The starting design is a 63-residue minibinder directed at a response regulator receiver domain-containing protein from Pseudonocardia oroxyli.

Target sequence: MADTVRVLVVDDDAVVRFGLTMMLRGAPDVEVVAEAGDGAEAIALVEGGHDTRAHTARRRLGLLADRERQVALEIGAGRSNAEIAARRHIGLATVKTHVSAILAKLDLNNRVQVALLVHDADLDAGP

Starting binder sequence: SPNKPVEFKLIKDKDGKRVDLIIHVRSKNYSEEEFKEIIRRIADFLEKENLVSEETVRYLKSL

Modelled complex:
């Protein structure tokens, strides 16, 4: 993610906006993430769009049950299943069950992806 | 100001991992020449800020 620039194209002419978007999408290190016809809307979207990855990540984490979300946050903090079990006062097997449920509910393949999602959710949390 | 055909606003997160760029096209003259100028300005900005590869700069300038 750090090796791409996320671009918002603003133009009230839909043909020009479409053309620019298509040309920019031809470059692999450019990601066109939104289009807007209004400069004020674009600034709001970019400022909210700087938080869009965070807002989307928070929404996805919101799909988890409370205990599952707590386990996901521990994964984001870099804790092992054994450390999570100790900290949350639950069995190791229960942690493994929560991790499996987290992966299934979020349509993710491994715990590294969970950690990245948790990090994204914290992007606009301040210092 | 009002004479610029395209304006840029670059927003980086605190650690530089996420870079957002607003490209605001302000020109109402959409001749082929103006469109090429807009693309050239975009390529120049991306190059100046080291946001993309040299290959991407060449790609955009070839359009």
């Amino acid at each position: 993610m750090a090796d791409t620039v996320r671009v918002l194209v603003v133009d009230d002419d839909a043909v020009v906006r479409f053309g620019l978007t298509m040309m920019l999408r031809g470059a692999p290190d450019v990601e066109v993430v939104a289009e807007a016809g209004d400069g004020a809307e674009a600034i709001a979207l970019v400022e909210g769009g700087h938080d869009t990855r965070a807002h989307t990540a928070r929404r996805r984490l919101g799909l988890l049950a409370d205990r599952e979300r707590q386990v996901a946050l521990e994964i984001g903090a870099g804790r092992s299943n054994a450390e999570i079990a100790a900290r949350r006062h639950i069995g190791l097997a229960t942690v493994k069950t929560h991790v499996s449920a987290i992966l299934a509910k979020l349509d993710l393949n491994n715990r590294v992806q969970v950690a990245l999602l948790v990090h994204d959710a914290d992007l606009d949390a301040g210092p | 100001s009002p004479n610029k055909p395209v304006e840029f606003k670059l927003i980086k997160d605190k650690d530089g991992k996420r870079v957002d760029l607003i490209i605001h096209v302000r020109s109402k003259n959409y001749s082929e020449e103006e469109f090429k100028e807009i693309i050239r300005r975009i390529a120049d900005f991306l190059e100046k800020e080291n946001l993309v590869s040299e290959e991407t700069v060449r790609y955009l300038k070839s359009l």

The binder's second strand pairs with a target strand, with Leu21, Ile23 and Val25 making backbone hydrogen bonds to target Arg6, Leu8 and Val10. Its first helix rests Phe35, Ile38 and Ile39 against the target helix bearing Leu20 and Met23. Its second helix and the preceding loop reach target Gly26, Ala27 and Asp29. All structures here are computer models, and every binding outcome is predicted from them rather than measured.

## Variant 1: positions 18 and 60

Changing Arg18 to Leu and Leu60 to Gln likely disfavors complex formation. In the starting design, Arg18 lies against target Arg6 despite their shared charge and hydrogen-bonds to the backbone of target Gly49. Leu60, on the second helix, only grazes target Met23 and Leu24. The variant yields no reliable docked structure, so neither substitution can be singled out.

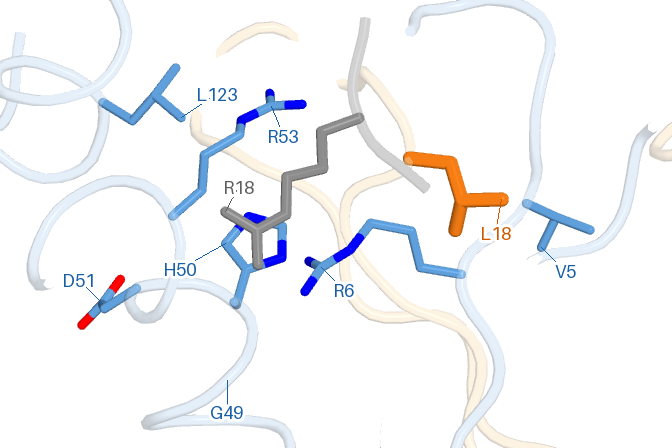
Arg18 to Leu is overlaid on the earlier pose near target Arg6, Gly49 and His50, with the old side chain gray, the new one orange and target residues blue. The close-ups each come from a single predicted structure, whose polar contacts are dashed; only those that persist from model to model count as bonds in the text.

## Variant 2: positions 20 and 59

Asp20 to Glu with Tyr59 to Arg gives roughly equal predicted affinity. Glu20 keeps the loop's salt bridge to target Arg6 but loses the hydrogen bond to target His50. On the second helix, Arg59 trades tyrosine's hydrogen bond to the target Met23 backbone for one to Gly26, still touching Gly26 but no longer Ala27. The starting design remains the current lead.

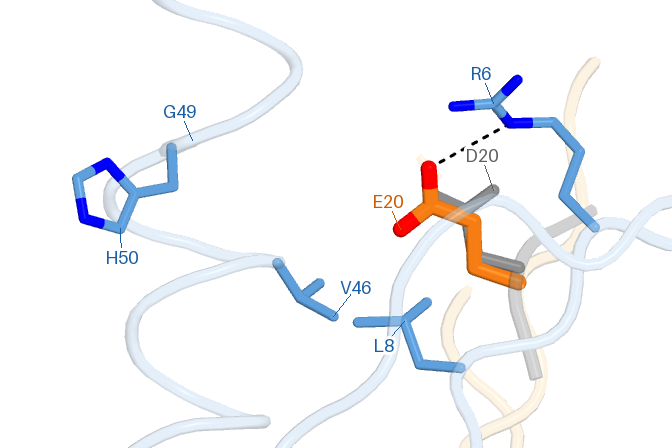
Asp20 to Glu is shown beside target Arg6 and His50.

## Variant 3: position 23

With Ile23 changed to Trp, the binder is predicted to hold the target less tightly. Ile23 sits mid-strand, leaning on target Val7 and bonding through its backbone to Leu8 and Val10. No dependable pose emerges for the variant. A plausible reading is that the bulky indole cannot fit while the strands stay paired.

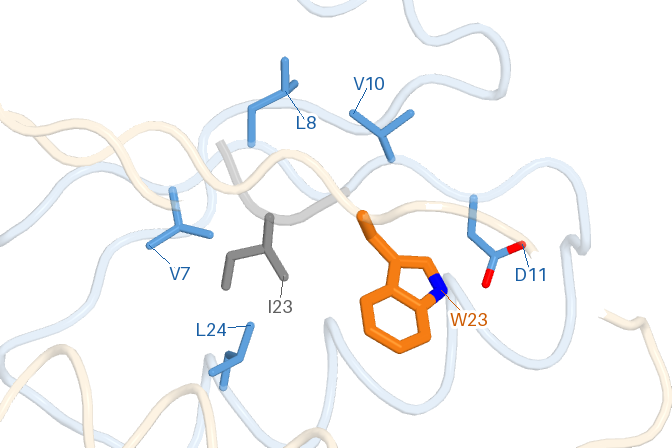
Ile23 to Trp is overlaid on the earlier pose near target Val7, Leu8 and Val10.

## Variant 4: position 59

If Tyr59 to Phe is introduced, the computed verdict is essentially no change. Removing the hydroxyl removes the hydrogen bond to target Met23, and the ring keeps its contact with Gly26 but not Ala27. That bond therefore seems dispensable, although the current lead retains tyrosine.

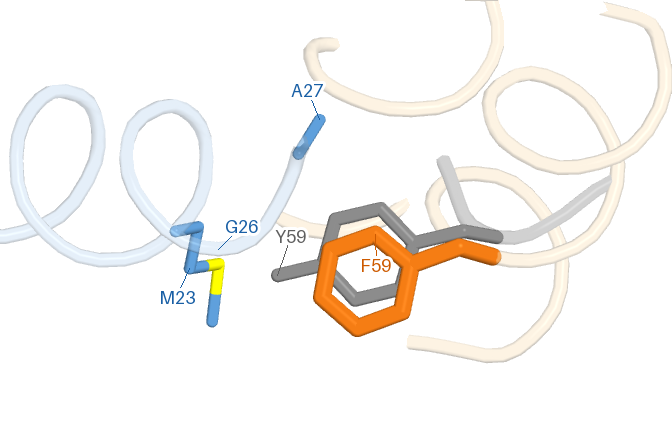
Tyr59 to Phe is shown against target Met23, Gly26 and Ala27.

## Variant 5: position 39

Ile39 to Phe likely favors complex formation. From the first helix, isoleucine touches target Leu20 and Met23, and the larger ring reaches Leu24 as well. Binder Ile42 also gains contact with target Leu24, and binder Ile22 with target Ala42, while Ile38 loses target Leu20. Fuller coverage of this hydrophobic helix face probably explains the gain. This variant becomes the current lead.

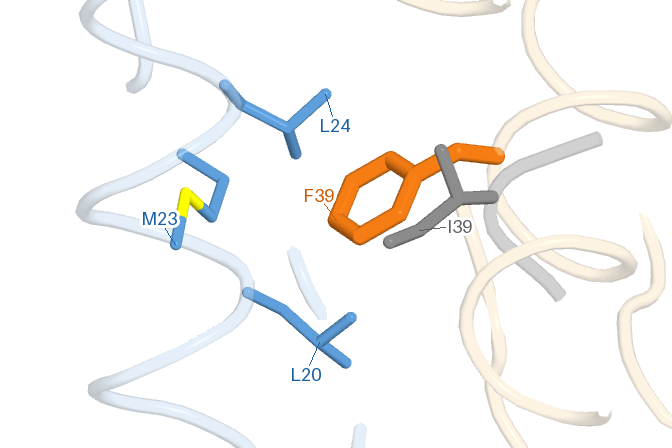
Ile39 to Phe is shown against target Leu20, Met23 and Leu24.

## Variant 6: positions 46 and 59

Leu46 to Met with Tyr59 to Met brings a predicted loss of affinity. Position 46, on the first helix, goes from brushing target Val5 to brushing Val7, Leu24 and Val30. Met59 still covers target Gly26 and Ala27, without the hydrogen bond to Met23. Both Phe39 and Ile42 lose target Leu24, which may be the cost, though either substitution could be responsible.

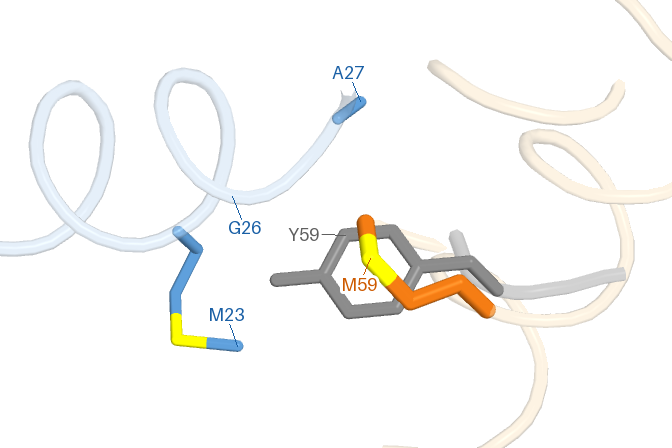
Tyr59 to Met is shown near target Met23, Gly26 and Ala27.

## Variant 7: positions 42 and 59

With Ile42 to Glu and Tyr59 to Leu, the modeled binder appears to bind less tightly. Glu42 makes no lasting contact where isoleucine met target Leu24, as might be expected of a charge facing a hydrophobic patch. Leu59 touches target Gly26 and Ala27 but cannot hydrogen-bond to Met23. The binder also shifts, bringing Lys17 and Val19 onto target Val46 and taking Arg18 off Arg6. The two substitutions' effects cannot be separated here.

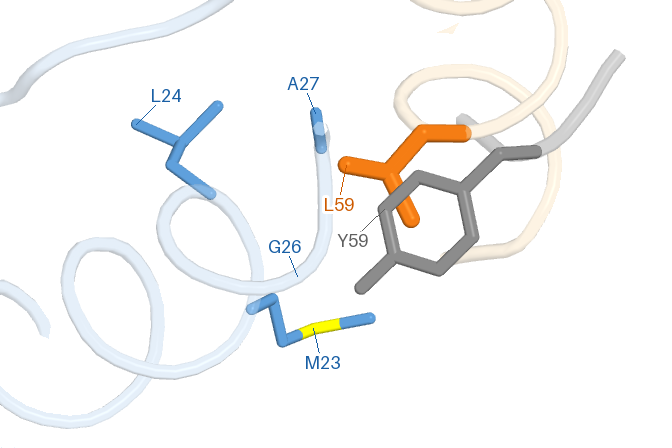
Tyr59 to Leu is shown near target Met23, Gly26 and Ala27.

## Variant 8: position 24

If His24 to Asn is introduced, the prediction is impaired binding. Both side chains lie against target Val10 from the paired strand. Elsewhere, binder Ser27 gains a hydrogen bond to target Asp12, and Ile42 loses target Leu24. The smaller amide may cover valine less well than a ring does, but the contacts give no firm explanation.

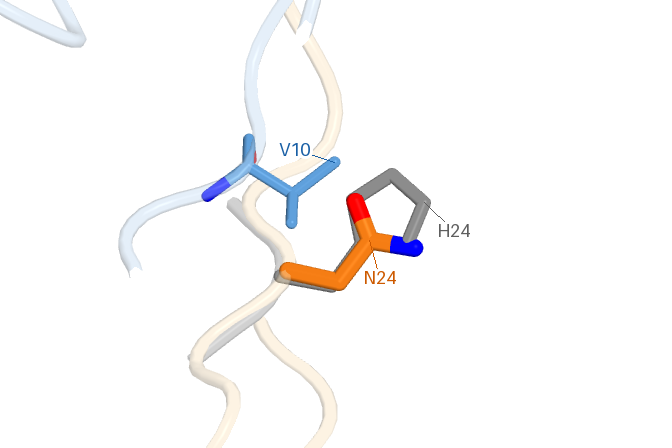
His24 to Asn is shown beside target Val10, with the old binder overlaid on the new pose.

## Variant 9: position 18

Arg18 to Trp likely works against complex formation. Tryptophan still lies on target Arg6, adds contact with His55 and removes the pairing of like charges. Those changes look helpful, so the contacts leave this loss unexplained.

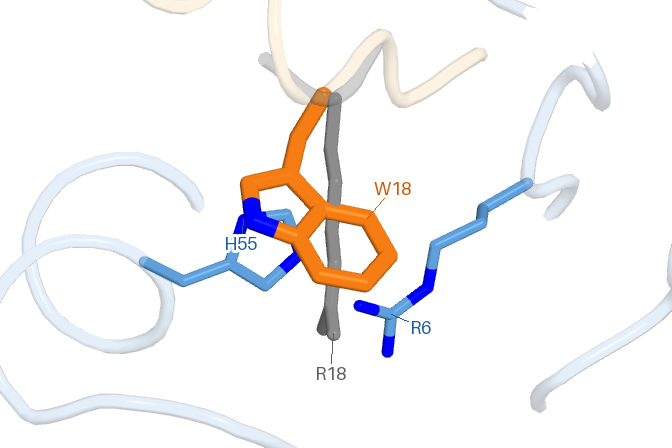
Arg18 to Trp is shown near target Arg6 and His55, with the old binder overlaid on the new pose.

## Variant 10: position 22

Ile22 to Leu lowers predicted affinity. Isoleucine reaches from the paired strand to Ala42, Ile43 and Val46 on a target helix. Leucine keeps Ala42 but exchanges the other two for Leu8 and Val10 on the target strand. Because the side chains are equal in size, shape probably matters, and isoleucine's branching near the backbone also suits a strand.

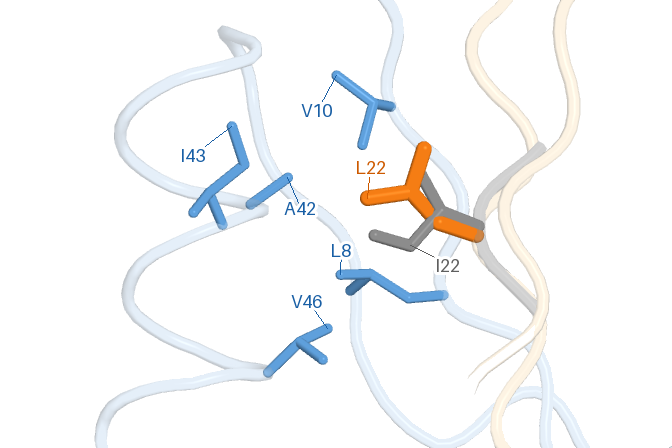
Ile22 to Leu is shown among target Leu8, Val10, Ala42, Ile43 and Val46.

## Variant 11: position 25

With Val25 changed to Asp, the binder is predicted to bind far less tightly. Valine bonds to the backbone of target Val10 and rests on Leu20, whereas aspartate does neither and merely skims target Asp12. The binder slips, losing the Leu21 backbone bond and the Asp20 salt bridge to target Arg6. Binder Asp13 takes over that bridge, and Val19 pairs with target Leu8. A charge at this hydrophobic site probably forces the strands out of register.

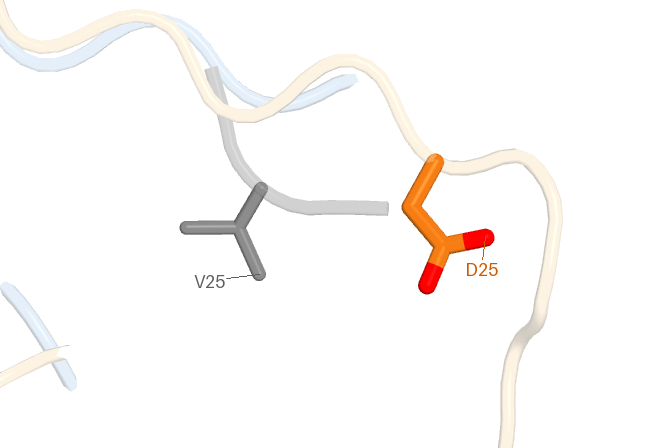
Val25 to Asp is shown with the old binder overlaid on the new pose and no target residue near enough to draw.

## Variant 12: positions 39 and 41

If Phe39 to Ile and Arg41 to Glu are introduced, the computed result is weaker binding. Position 41, on the first helix, has no persistent target contact in either form. Ile39 keeps target Leu20 and Met23, but both it and Ile42 lose Leu24. This mirrors variant 5 and points to the missing ring, although the charge reversal could contribute.

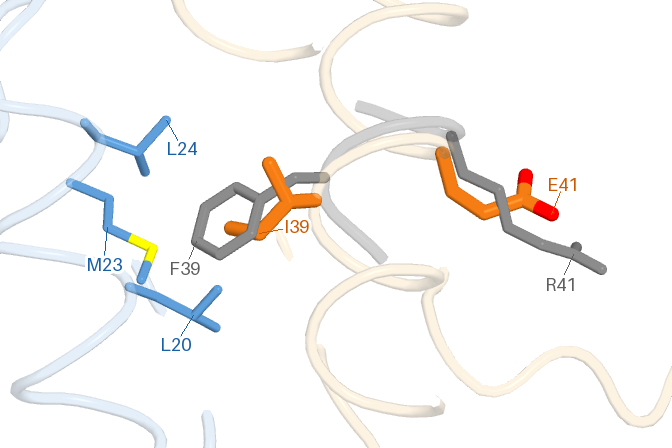
Phe39 to Ile and Arg41 to Glu are shown with target Leu20, Met23 and Leu24.

## Variant 13: position 51

Leu51 to Val likely makes complex formation less favorable. This loop position touches target Val5 with either side chain, and binder Thr56 even gains a hydrogen bond to the backbone of target Asp29. The contacts do not account for the decline, though the shorter valine may fill the space less well.

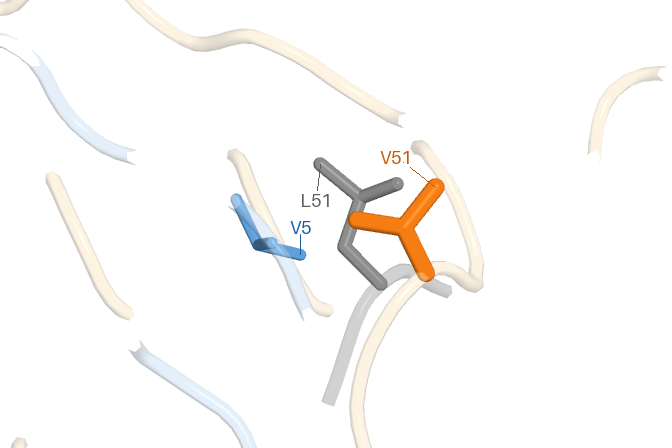
Leu51 to Val is shown beside target Val5.

## Variant 14: position 59

Tyr59 to Leu, now on its own, gives a predicted affinity loss. Leucine keeps target Ala27 but loses Gly26 and the hydrogen bond to Met23, while Ile42 comes away from target Leu24. Since phenylalanine is tolerated without that bond, as is arginine alongside Glu20, a flat group able to lie over the glycine may matter more.

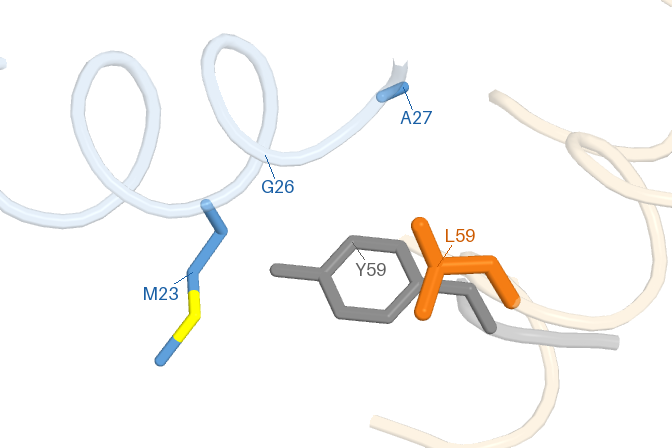
Tyr59 to Leu is shown against target Met23, Gly26 and Ala27.

## Variant 15: position 35

With Phe35 changed to Leu, the binder appears to bind more tightly in the model. In the current lead, this first-helix ring contacts target Val16 and Leu20, whereas leucine only just reaches Leu20. Binder Tyr30, however, gains a hydrogen bond to target Asp11. The smaller side chain may let that loop settle, an inference the lost packing alone would not suggest. Leu35 joins Phe39 in the current lead.

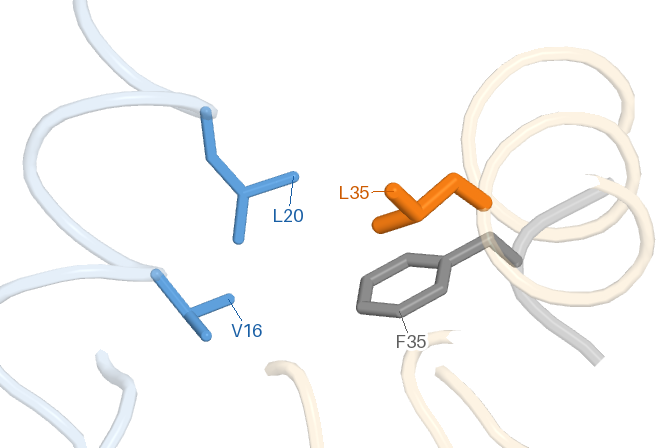
Phe35 to Leu is shown near target Val16 and Leu20.

## Variant 16: position 18

If Arg18 to Trp is introduced into this new background, the predicted verdict is severe impairment. Arginine here only glances off target Arg6, Val33 and His50, while tryptophan settles on His50 and His55. The binder moves, separating Leu51 from target Val5 and ending Thr56's packing on target Asp29. Binder Lys9 also ends up near the like-charged target Arg69. The ring's new contacts seem to come at the expense of the wider fit.

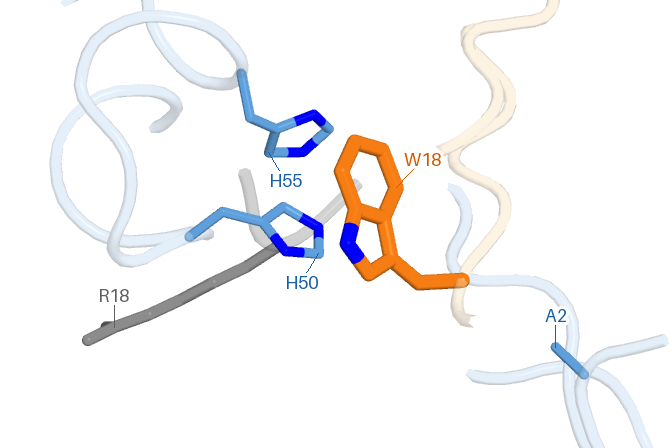
Arg18 to Trp is shown near target His50 and His55, with the old binder overlaid on the new pose.

## Variant 17: positions 11 and 14

Ile11 to Tyr with Lys14 to Arg likely promotes complex formation. Tyr11 preserves its loop's contact with target Val46 and adds a hydrogen bond to Glu47. Lys14 has no regular partner, and Arg14 comes close to the like-charged target Arg6. Tyrosine offers the more obvious explanation, but neither substitution is tested alone. Both pass into the current lead.

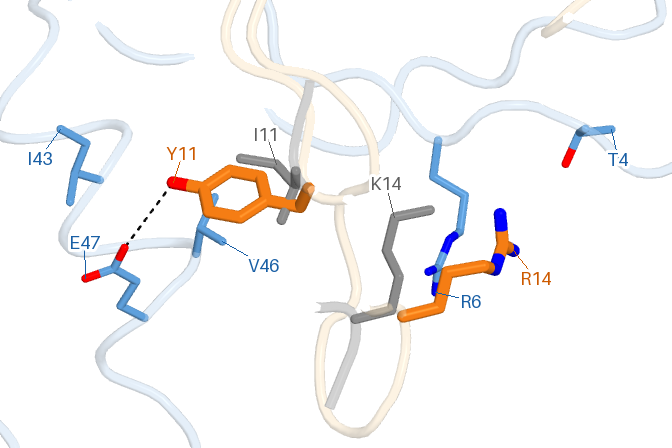
Ile11 to Tyr and Lys14 to Arg are shown near target Arg6, Val46 and Glu47.

## Variant 18: positions 18 and 24

Arg18 to Trp with His24 to Asn produces a large drop in predicted affinity. Tryptophan replaces faint contacts with target Arg6 and Val33 by packing on His50, while Asn24 stays on target Val10. The binder shifts, with Lys17 leaving target Val46 and Val19 moving from target Leu8 to Val5 and Arg6. Each substitution is unfavorable alone in earlier backgrounds, so both may contribute.

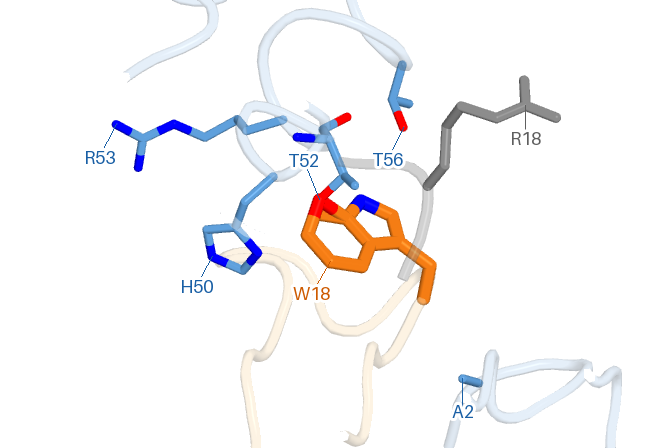
Arg18 to Trp is shown near target His50, with the old binder overlaid on the new pose.

## The resulting design

The best design is variant 17, which carries Ile11 to Tyr, Lys14 to Arg, Phe35 to Leu and Ile39 to Phe. Its interface is confidently modeled, and its predicted binding is far better than that of the starting design.

Final binder sequence: SPNKPVEFKLYKDRDGKRVDLIIHVRSKNYSEEELKEIFRRIADFLEKENLVSEETVRYLKSL

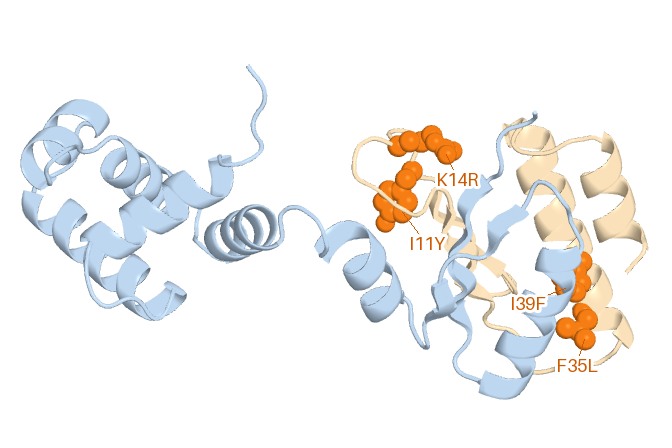
The whole final complex is shown with the target pale blue, the binder pale orange and the side chains that differ from the start as orange spheres.

## What this target wants

The predictions favor a binder strand paired with target Arg6, Leu8 and Val10 through positions 21, 23 and 25. Compact, branched hydrophobic side chains suit it, notably Ile22, Ile23 and Val25, with His24 preferred to asparagine. An acid at binder position 20 supplies a salt bridge to target Arg6.

Against target Leu20, Met23 and Leu24, the models favor Phe39 supported by Ile42, with leucine rather than phenylalanine at 35. Toward the binder's C-terminus, they prefer Leu51 on target Val5 and an aromatic residue, or possibly arginine, at 59 over target Gly26. Binder Ser53 and Thr56 hydrogen-bond to target Asp29 but are never varied. Tyr11, reaching target Val46 and Glu47, is favored in combination with Arg14.

The predictions argue against tryptophan at 18 or 23, aspartate at 25, leucine at 22 or 59, and probably glutamate at 42. Arg18 is best kept despite its sparse contacts, since every variant that replaces it is predicted to bind more weakly.